# Mutating a nanobody against L-rhamnose mutarotase

The target is L-rhamnose mutarotase from the Terrabacteria group.

Target sequence: MTRVCFQLRIDPDRLDEYRHRHAAVWPEMLRELEASGRRNYSLFLRPDGLLIGYYETDSATASDAHLAQSRVAAIWEEYMADLFVGRSGRADQAAITLEEVFHLEDQLAELDQHHPHAGTTPPLDDSDPNEGER

Starting nanobody, numbered sequentially rather than by an antibody scheme: QVQLQESGGGLVQAGGSLRLSCAVSGSISELYQMDWYRQAPGKQRELVASLTRDGITNYADSVKGRFTITRDNAKNTVYLQMNSLKPEDTAVYYCHAIELDLSESPRLNQYWGQGTQVTVSS

Here is the predicted structure of the unmutated complex.
Amino acid sequence: MTRVCFQLRIDPDRLDEYRHRHAAVWPEMLRELEASGRRNYSLFLRPDGLLIGYYETDSATASDAHLAQSRVAAIWEEYMADLFVGRSGRADQAAITLEEVFHLEDQLAELDQHHPHAGTTPPLDDSDPNEGER
Amino acid sequence: QVQLQESGGGLVQAGGSLRLSCAVSGSISELYQMDWYRQAPGKQRELVASLTRDGITNYADSVKGRFTITRDNAKNTVYLQMNSLKPEDTAVYYCHAIELDLSESPRLNQYWGQGTQVTVSS
């Protein structure tokens, strides 16, 4: 499972139209996003036109390849193209991917692995000494 | 080919009402979405109202509560009822349609009318 966060720039004079076009995204486009392996996909819009996207996937490379080959996605991007600042072409190919610097559950899992809670059996009984004795 | 022809524009005093019509050549029920746009002098064309085939409507904040988009499938016509008109509503109003063709070669077709002038005097 990979978490992906990206950003794009929307024309700040066209934000209402951006919202209108996303209020009922084409069912065929929704199915293409699902088929590409994207889950928990949300878009967030700042009033100055900064767009932040977040999704989860098993393979970002496979997801990007699927959408790059999709005729439905290409038509959707053609429909959306006039709303992006300083661009021609597909918005999904011009997005800037952001670096993940913190994930709470990853760090909590590290704590549980090194500091088992009360009622948790220590790994010594598990026959896997490499994990519990290093 | 789909052709769109607007009518119903004109001069009206502030606070008045107008109803715009958009006659569609062919079957309106096969269009994915119908929209009204407007363009005031010196400004960009903006979306005013939209209506999907499934009946979902959206409105620009500036017209919400005053304008209503509807359709009559039997007459192949889309309407924009404009109430409580303001001088700021003065613009050329355009009908717009989206046909989504998902057959052998999926493609998007967009159609525009020629526009109808709406002038709201103060």

All structures and binding outcomes below were computed, and none was measured.

Variant 1. Binder Asn58 to Tyr and Ile98 to Thr were introduced together, and the predicted effect was negative. In the starting design, Asn58 in CDR2 only grazed target His20 and Ala23, while Ile98 in CDR3 packed against target Tyr79. The variant had no reliable pose. A smaller, more polar residue at 98 may have weakened the packing, or the ring at 58 may have fitted poorly. The starting sequence remained the working design.

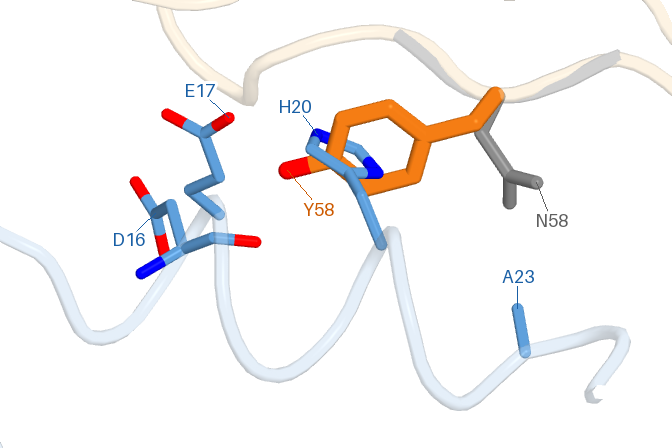
Asn58 to Tyr, overlaid on the earlier pose near target Asp16, Glu17, His20 and Ala23, with the old side chain gray, the new one orange and target residues blue. These views use one predicted model apiece and draw its polar contacts as dashes; the discussion ignores those that don't recur across predictions.

Variant 2. Binder Gln110 to His, in CDR3, was predicted to diminish binding. The glutamine had made only a marginal contact with target Tyr79, and the histidine variant could not be placed with confidence. So light a contact did not explain the loss, and Gln110 stayed.

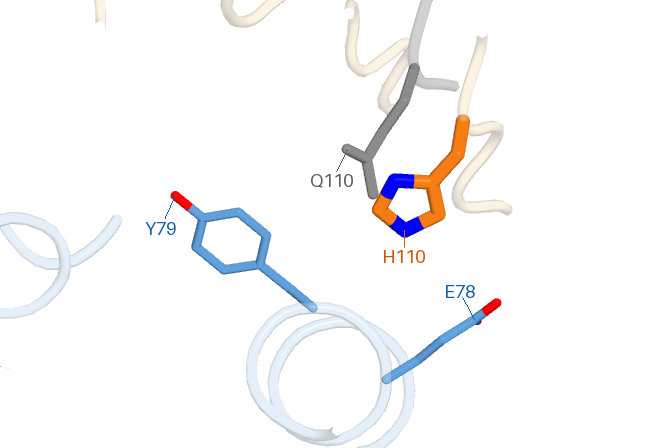
Gln110 to His beside target Glu78 and Tyr79.

Variant 3. Pairing binder Asn58 to Gln with Leu108 to Ile left predicted binding about the same. The longer Gln58 hydrogen-bonded to target His20 and packed against Ala23. In CDR3, Ile108 kept the leucine's contacts with target Trp26, Ile75 and Tyr79 and added Glu78. Extra contacts did not amount to an advantage, and neither mutation was kept.

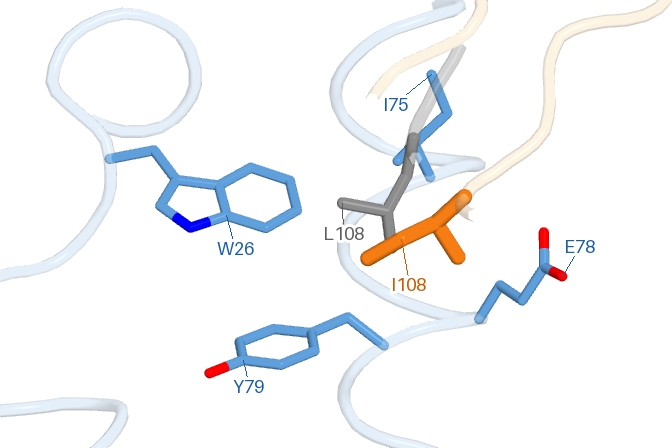
Leu108 to Ile among target Trp26, Ile75, Glu78 and Tyr79.

Variant 4. Binder Leu100 to Tyr with Leu102 to Lys, both in CDR3, gave a predicted loss. Leu100 had rested on target Trp26 and Ile75, and Leu102 against target Glu28. Although a lysine might in principle pair with that glutamate, no dependable pose emerged. Crowding at 100 or the loss of nonpolar packing at 102 could have been responsible, and both leucines were retained.

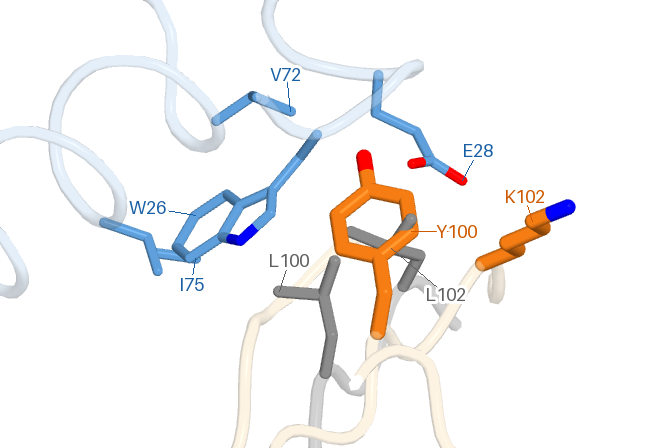
Leu100 to Tyr and Leu102 to Lys near target Trp26, Glu28, Val72 and Ile75.

Variant 5. On its own, binder Leu108 to Ile had a neutral predicted effect. The isoleucine again covered target Trp26, Ile75 and Tyr79 and reached Glu78. This largely hydrophobic patch apparently accepted either branching pattern in a side chain of the same size. The working design was unchanged.

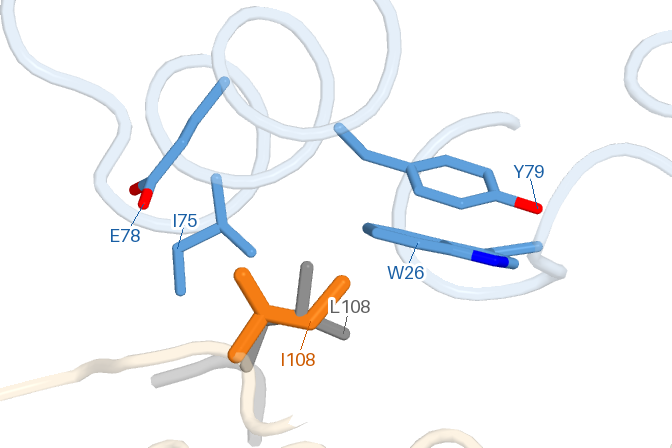
Leu108 to Ile against target Trp26, Ile75, Glu78 and Tyr79.

Variant 6. With binder Leu108 to Thr, the nanobody was predicted to bind more weakly. The leucine's packing on target Trp26, Ile75 and Tyr79 gave way to an uncertain pose. Threonine branches like isoleucine but is shorter and carries a hydroxyl, which suggested that the site needed nonpolar bulk. Leu108 stayed.

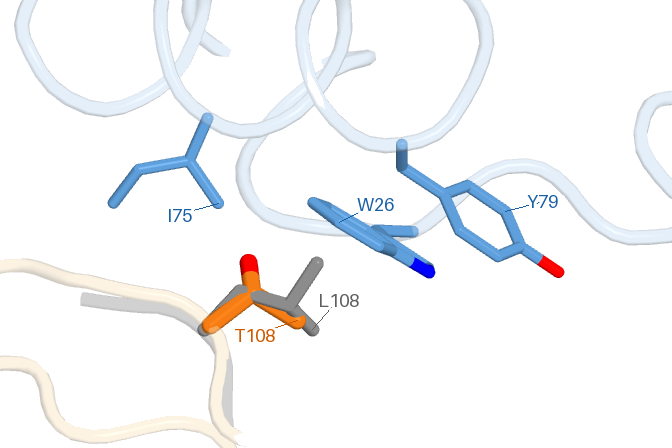
Leu108 to Thr, overlaid on the earlier pose with target Trp26, Ile75 and Tyr79.

Variant 7. The combination of binder Tyr59 to Asn and Leu102 to Asn was inferior by the score. Tyr59 in CDR2 had formed a backbone hydrogen bond to target His20, and Leu102 had packed against target Glu28. The variant lacked a trustworthy pose. Asparagine could in principle keep a backbone bond, but both mutations removed hydrophobic surface, and this pair could not show which mattered. Neither was kept.

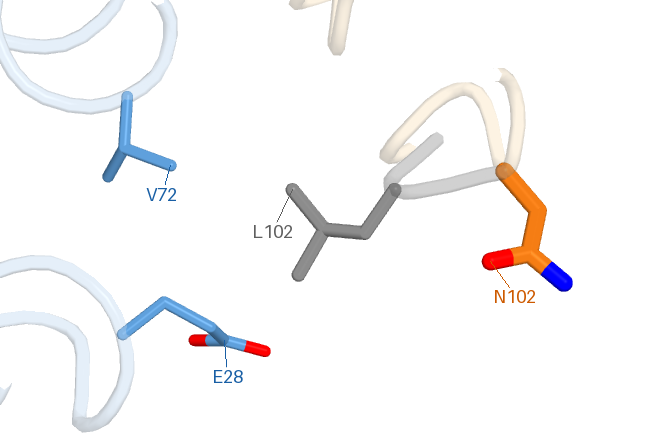
Leu102 to Asn, overlaid on the earlier pose with target Glu28 and Val72.

Variant 8. Binder Asn58 to His made little difference to predicted binding. The ring packed against target Ala23 but lost the asparagine's faint contact with His20. Elsewhere, binder Glu104 gained a backbone hydrogen bond to target Arg71. These small rearrangements brought no net benefit, and the mutation was set aside.

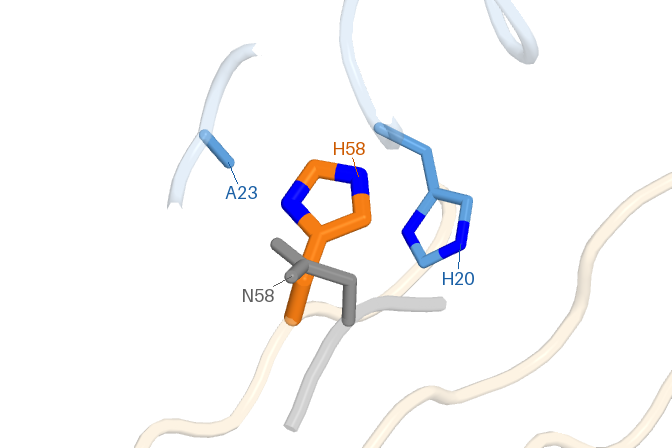
Asn58 to His beside target His20 and Ala23.

Variant 9. For binder Leu102 to Asn alone, the predicted effect was negative. Where leucine had packed against target Glu28, there was now no convincing pose. Asparagine is close to leucine in size, so the likely problem was its polarity. This mutation could by itself have accounted for the loss in variant 7, leaving the role of Tyr59 unresolved. Leu102 stayed.

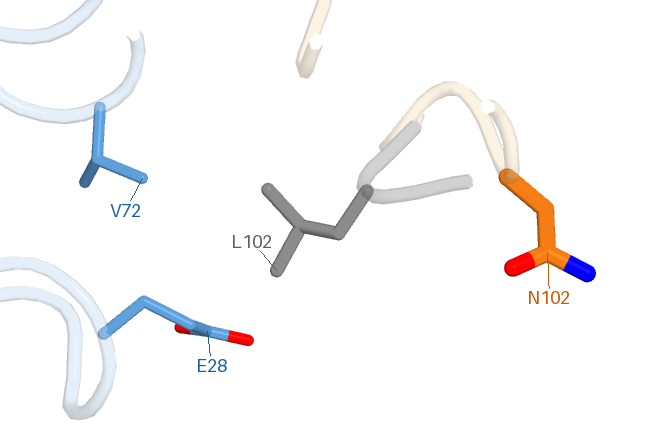
The single mutation Leu102 to Asn, overlaid on the earlier pose near target Glu28 and Val72.

Variant 10. Binder Gln33 to Met together with Ser105 to Thr was predicted to diminish binding. Gln33 in CDR1 had only brushed target Tyr79, and Ser105 in CDR3 had no consistent target contact. The variant's pose was unreliable, and the old contacts offered no clear reason why. Both mutations were dropped.

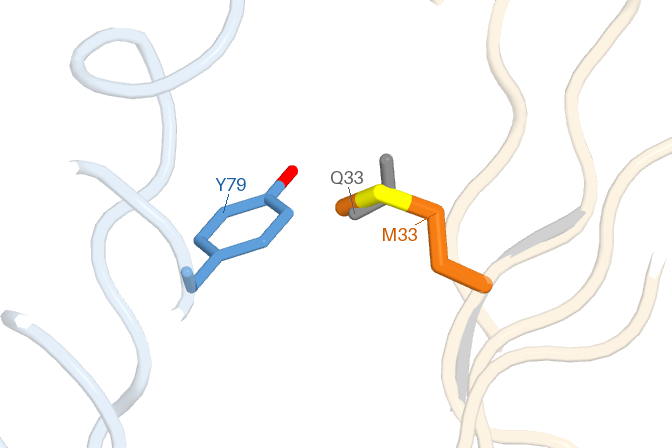
Gln33 to Met, overlaid on the earlier pose beside target Tyr79.

Variant 11. Binder Leu108 to Phe scored about level with the working design. The ring packed on target Trp26, Ile75, Glu78 and Tyr79, while binder Asn58 gained a hydrogen bond to target His20. With leucine, isoleucine and phenylalanine comparable and threonine inferior, sufficient hydrophobic bulk seemed to matter more at 108 than exact shape. The leucine was retained.

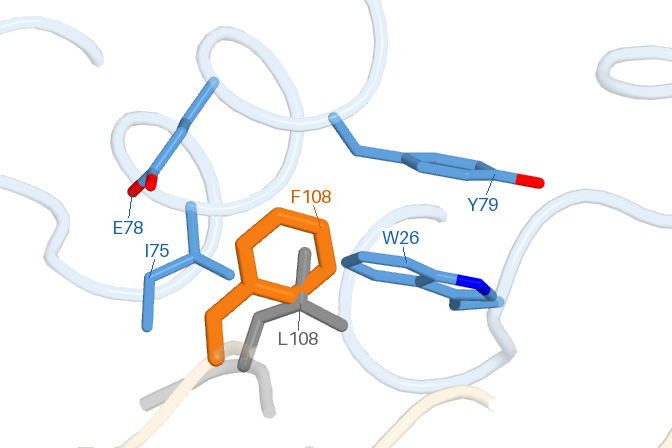
Leu108 to Phe among target Trp26, Ile75, Glu78 and Tyr79.

Variant 12. Binder Asn58 to Val with Leu102 to Phe produced a large predicted gain. Val58 packed against target His20 and Ala23, which the asparagine had only grazed. Phe102 kept the contact with target Glu28 and extended to Val72 and Ile75, two nonpolar helix residues well suited to an aromatic ring. Elsewhere, binder framework residue Leu47 gained a backbone hydrogen bond to target Glu17, and binder Leu108 exchanged its contact with target Trp26 for one with Glu78. Better hydrophobic packing was a plausible cause, but neither mutation was tested alone, so the credit belonged to the pair. This variant became the working design.

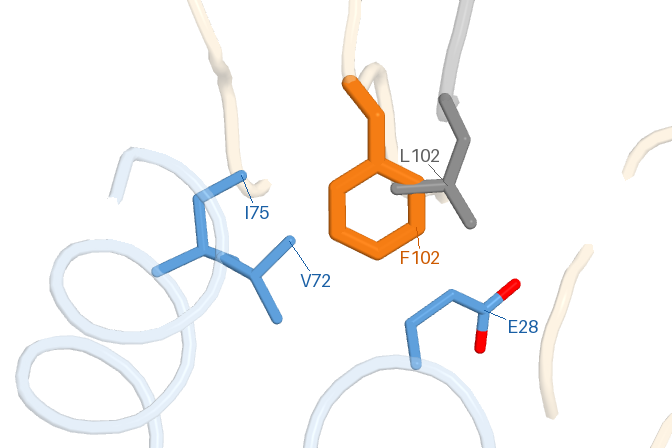
Leu102 to Phe against target Glu28, Val72 and Ile75.

Variant 13. Binder Pro106 to Ile, in CDR3, was predicted to bind more weakly than the new working design. Both residues packed against target Arg71 and Ile75, so the contacts did not explain the difference. Proline restricts the backbone and may have helped hold the loop in shape. It was retained.

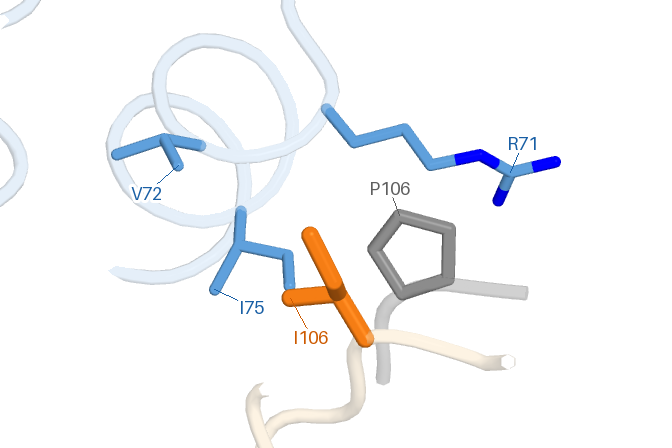
Pro106 to Ile near target Arg71, Val72 and Ile75.

Variant 14. Predicted binding was essentially unchanged by binder Ser103 to Pro. This CDR3 serine had lightly touched target Arg71, whereas the proline had no steady contact, and neighboring Phe102 lost its packing on target Ile75. The loop seemed to tolerate a proline here without benefiting, and the mutation was not kept.

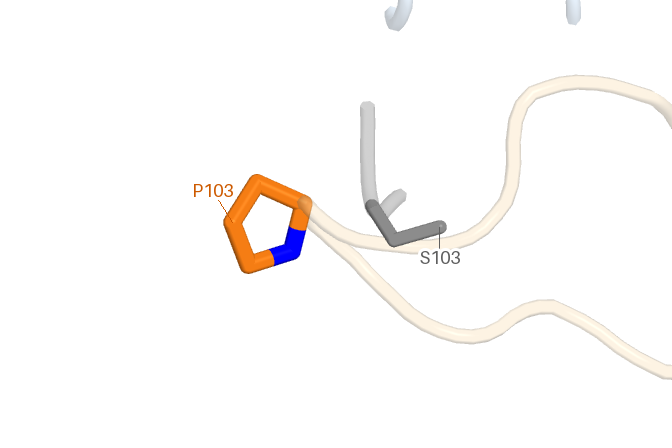
Ser103 to Pro, with no target residue close enough to draw.

Variant 15. Binder Ser103 to Asp also had a neutral predicted effect. Like the serine, the aspartate only skimmed target Arg71, and the opposite charges formed no salt bridge. The side chain probably lay too far from the target to matter much. Ser103 stayed.

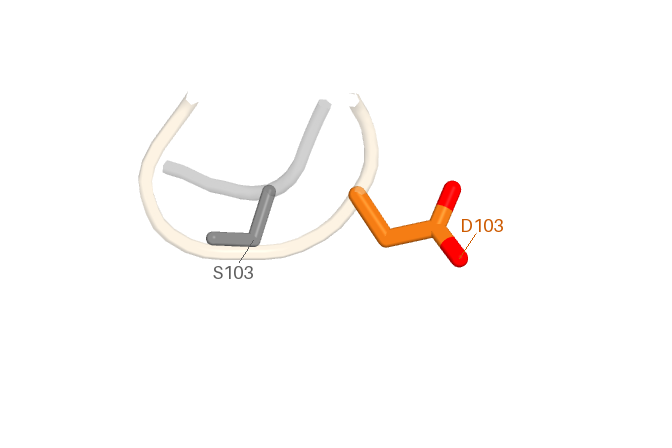
Ser103 to Asp, with no target residue within drawing range.

Variant 16. Binder Asp54 to Tyr, in CDR2, was predicted to boost binding. The aspartate had scarcely reached target Pro27. The tyrosine packed against Pro27 and Glu28 and hydrogen-bonded to Glu28, and nearby binder Ile56 gained packing on Pro27. Aromatic rings sit well against proline, and tyrosine can donate a hydrogen bond where aspartate would present a like charge to glutamate. Either feature may have helped. Tyr54 joined Val58 and Phe102 in the working design.

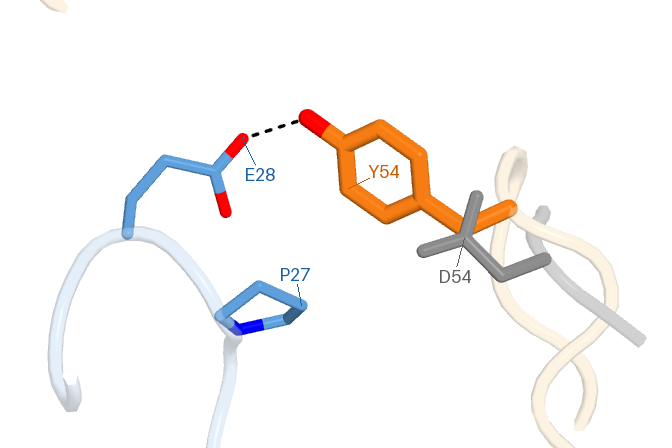
Asp54 to Tyr beside target Pro27 and Glu28.

Variant 17. Binder Asp101 to Val, in CDR3, brought neither a clear predicted gain nor a loss. Both residues had only marginal contact with target Ile75. Around them, binder Gln33 gained a hydrogen bond to target Tyr79, Leu108 gained a backbone hydrogen bond to target Glu78, and Phe102 traded target Glu28 for Arg71. Added hydrophobicity seemed to offer little where the side chain hardly met the target, and Asp101 stayed.

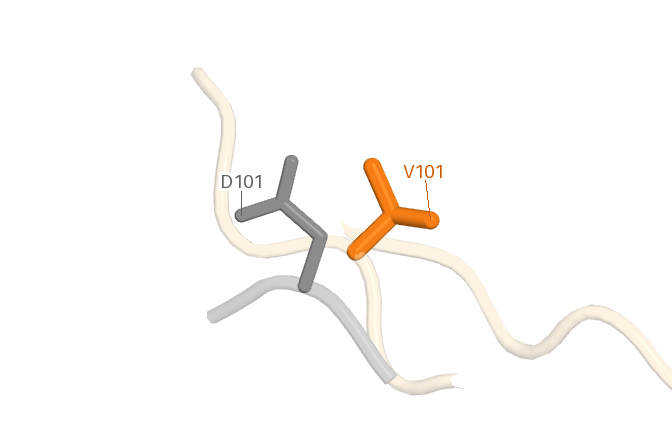
Asp101 to Val, with no target residue near enough to be shown.

Variant 18. Binder Tyr32 to Leu, in CDR1, caused a large predicted loss. In the working design, the tyrosine packed against target Trp26 and Glu28 and hydrogen-bonded to Glu28. With leucine, no credible pose was found. Leucine lacks both the aromatic ring and the hydroxyl, so hydrophobicity alone appeared insufficient, although the two features were not tested separately. Tyr32 was retained.

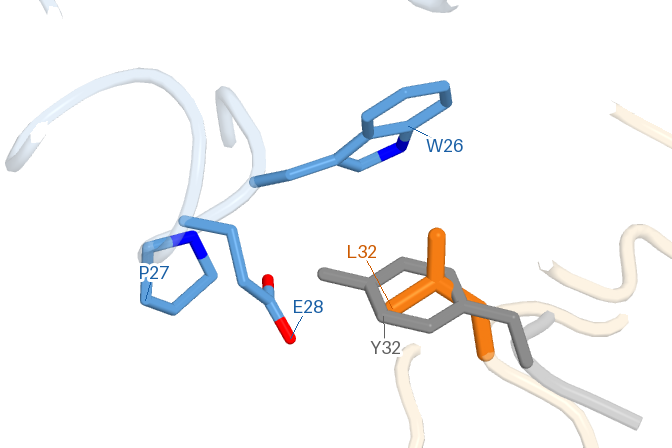
Tyr32 to Leu near target Trp26, Pro27 and Glu28.

The best design was variant 16, carrying Asp54 to Tyr, Asn58 to Val and Leu102 to Phe. It was predicted to bind much more tightly than the starting nanobody, with moderate confidence in the modelled interface.

Final sequence: QVQLQESGGGLVQAGGSLRLSCAVSGSISELYQMDWYRQAPGKQRELVASLTRYGITVYADSVKGRFTITRDNAKNTVYLQMNSLKPEDTAVYYCHAIELDFSESPRLNQYWGQGTQVTVSS

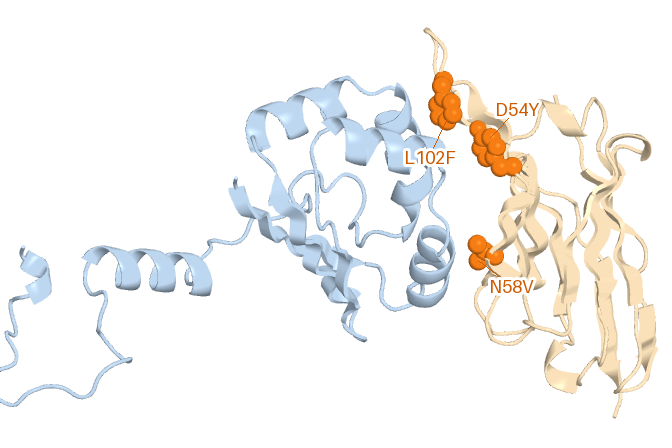
The final complex, with the target pale blue, the binder pale orange and side chains that differ from the start as orange spheres.

Overall, the predictions favored aromatic and nonpolar packing, supported by a few hydrogen bonds. Around target Trp26, Pro27 and Glu28, they favored tyrosines at binder positions 32 and 54, each able to pack and to hydrogen-bond to Glu28. On the target surface formed by Arg71, Val72, Ile75, Glu78 and Tyr79, they favored proline at binder 106, a sizeable hydrophobic residue at 108, and phenylalanine at 102, the last tested only alongside valine at 58, which faced target His20 and Ala23. Binder Ile98 and Leu100 both packed on target Trp26 in the final model and were never changed alone. Framework Tyr37 and Leu47, which met target Glu17 and His20 respectively, were never changed at all.

The predictions disfavored small polar residues at binder 102 and 108, leucine at 32, isoleucine at 106 and, for unclear reasons, histidine at 110. Side chains at 101 and 103 hardly reached the target, and the substitutions tried there offered no predicted advantage.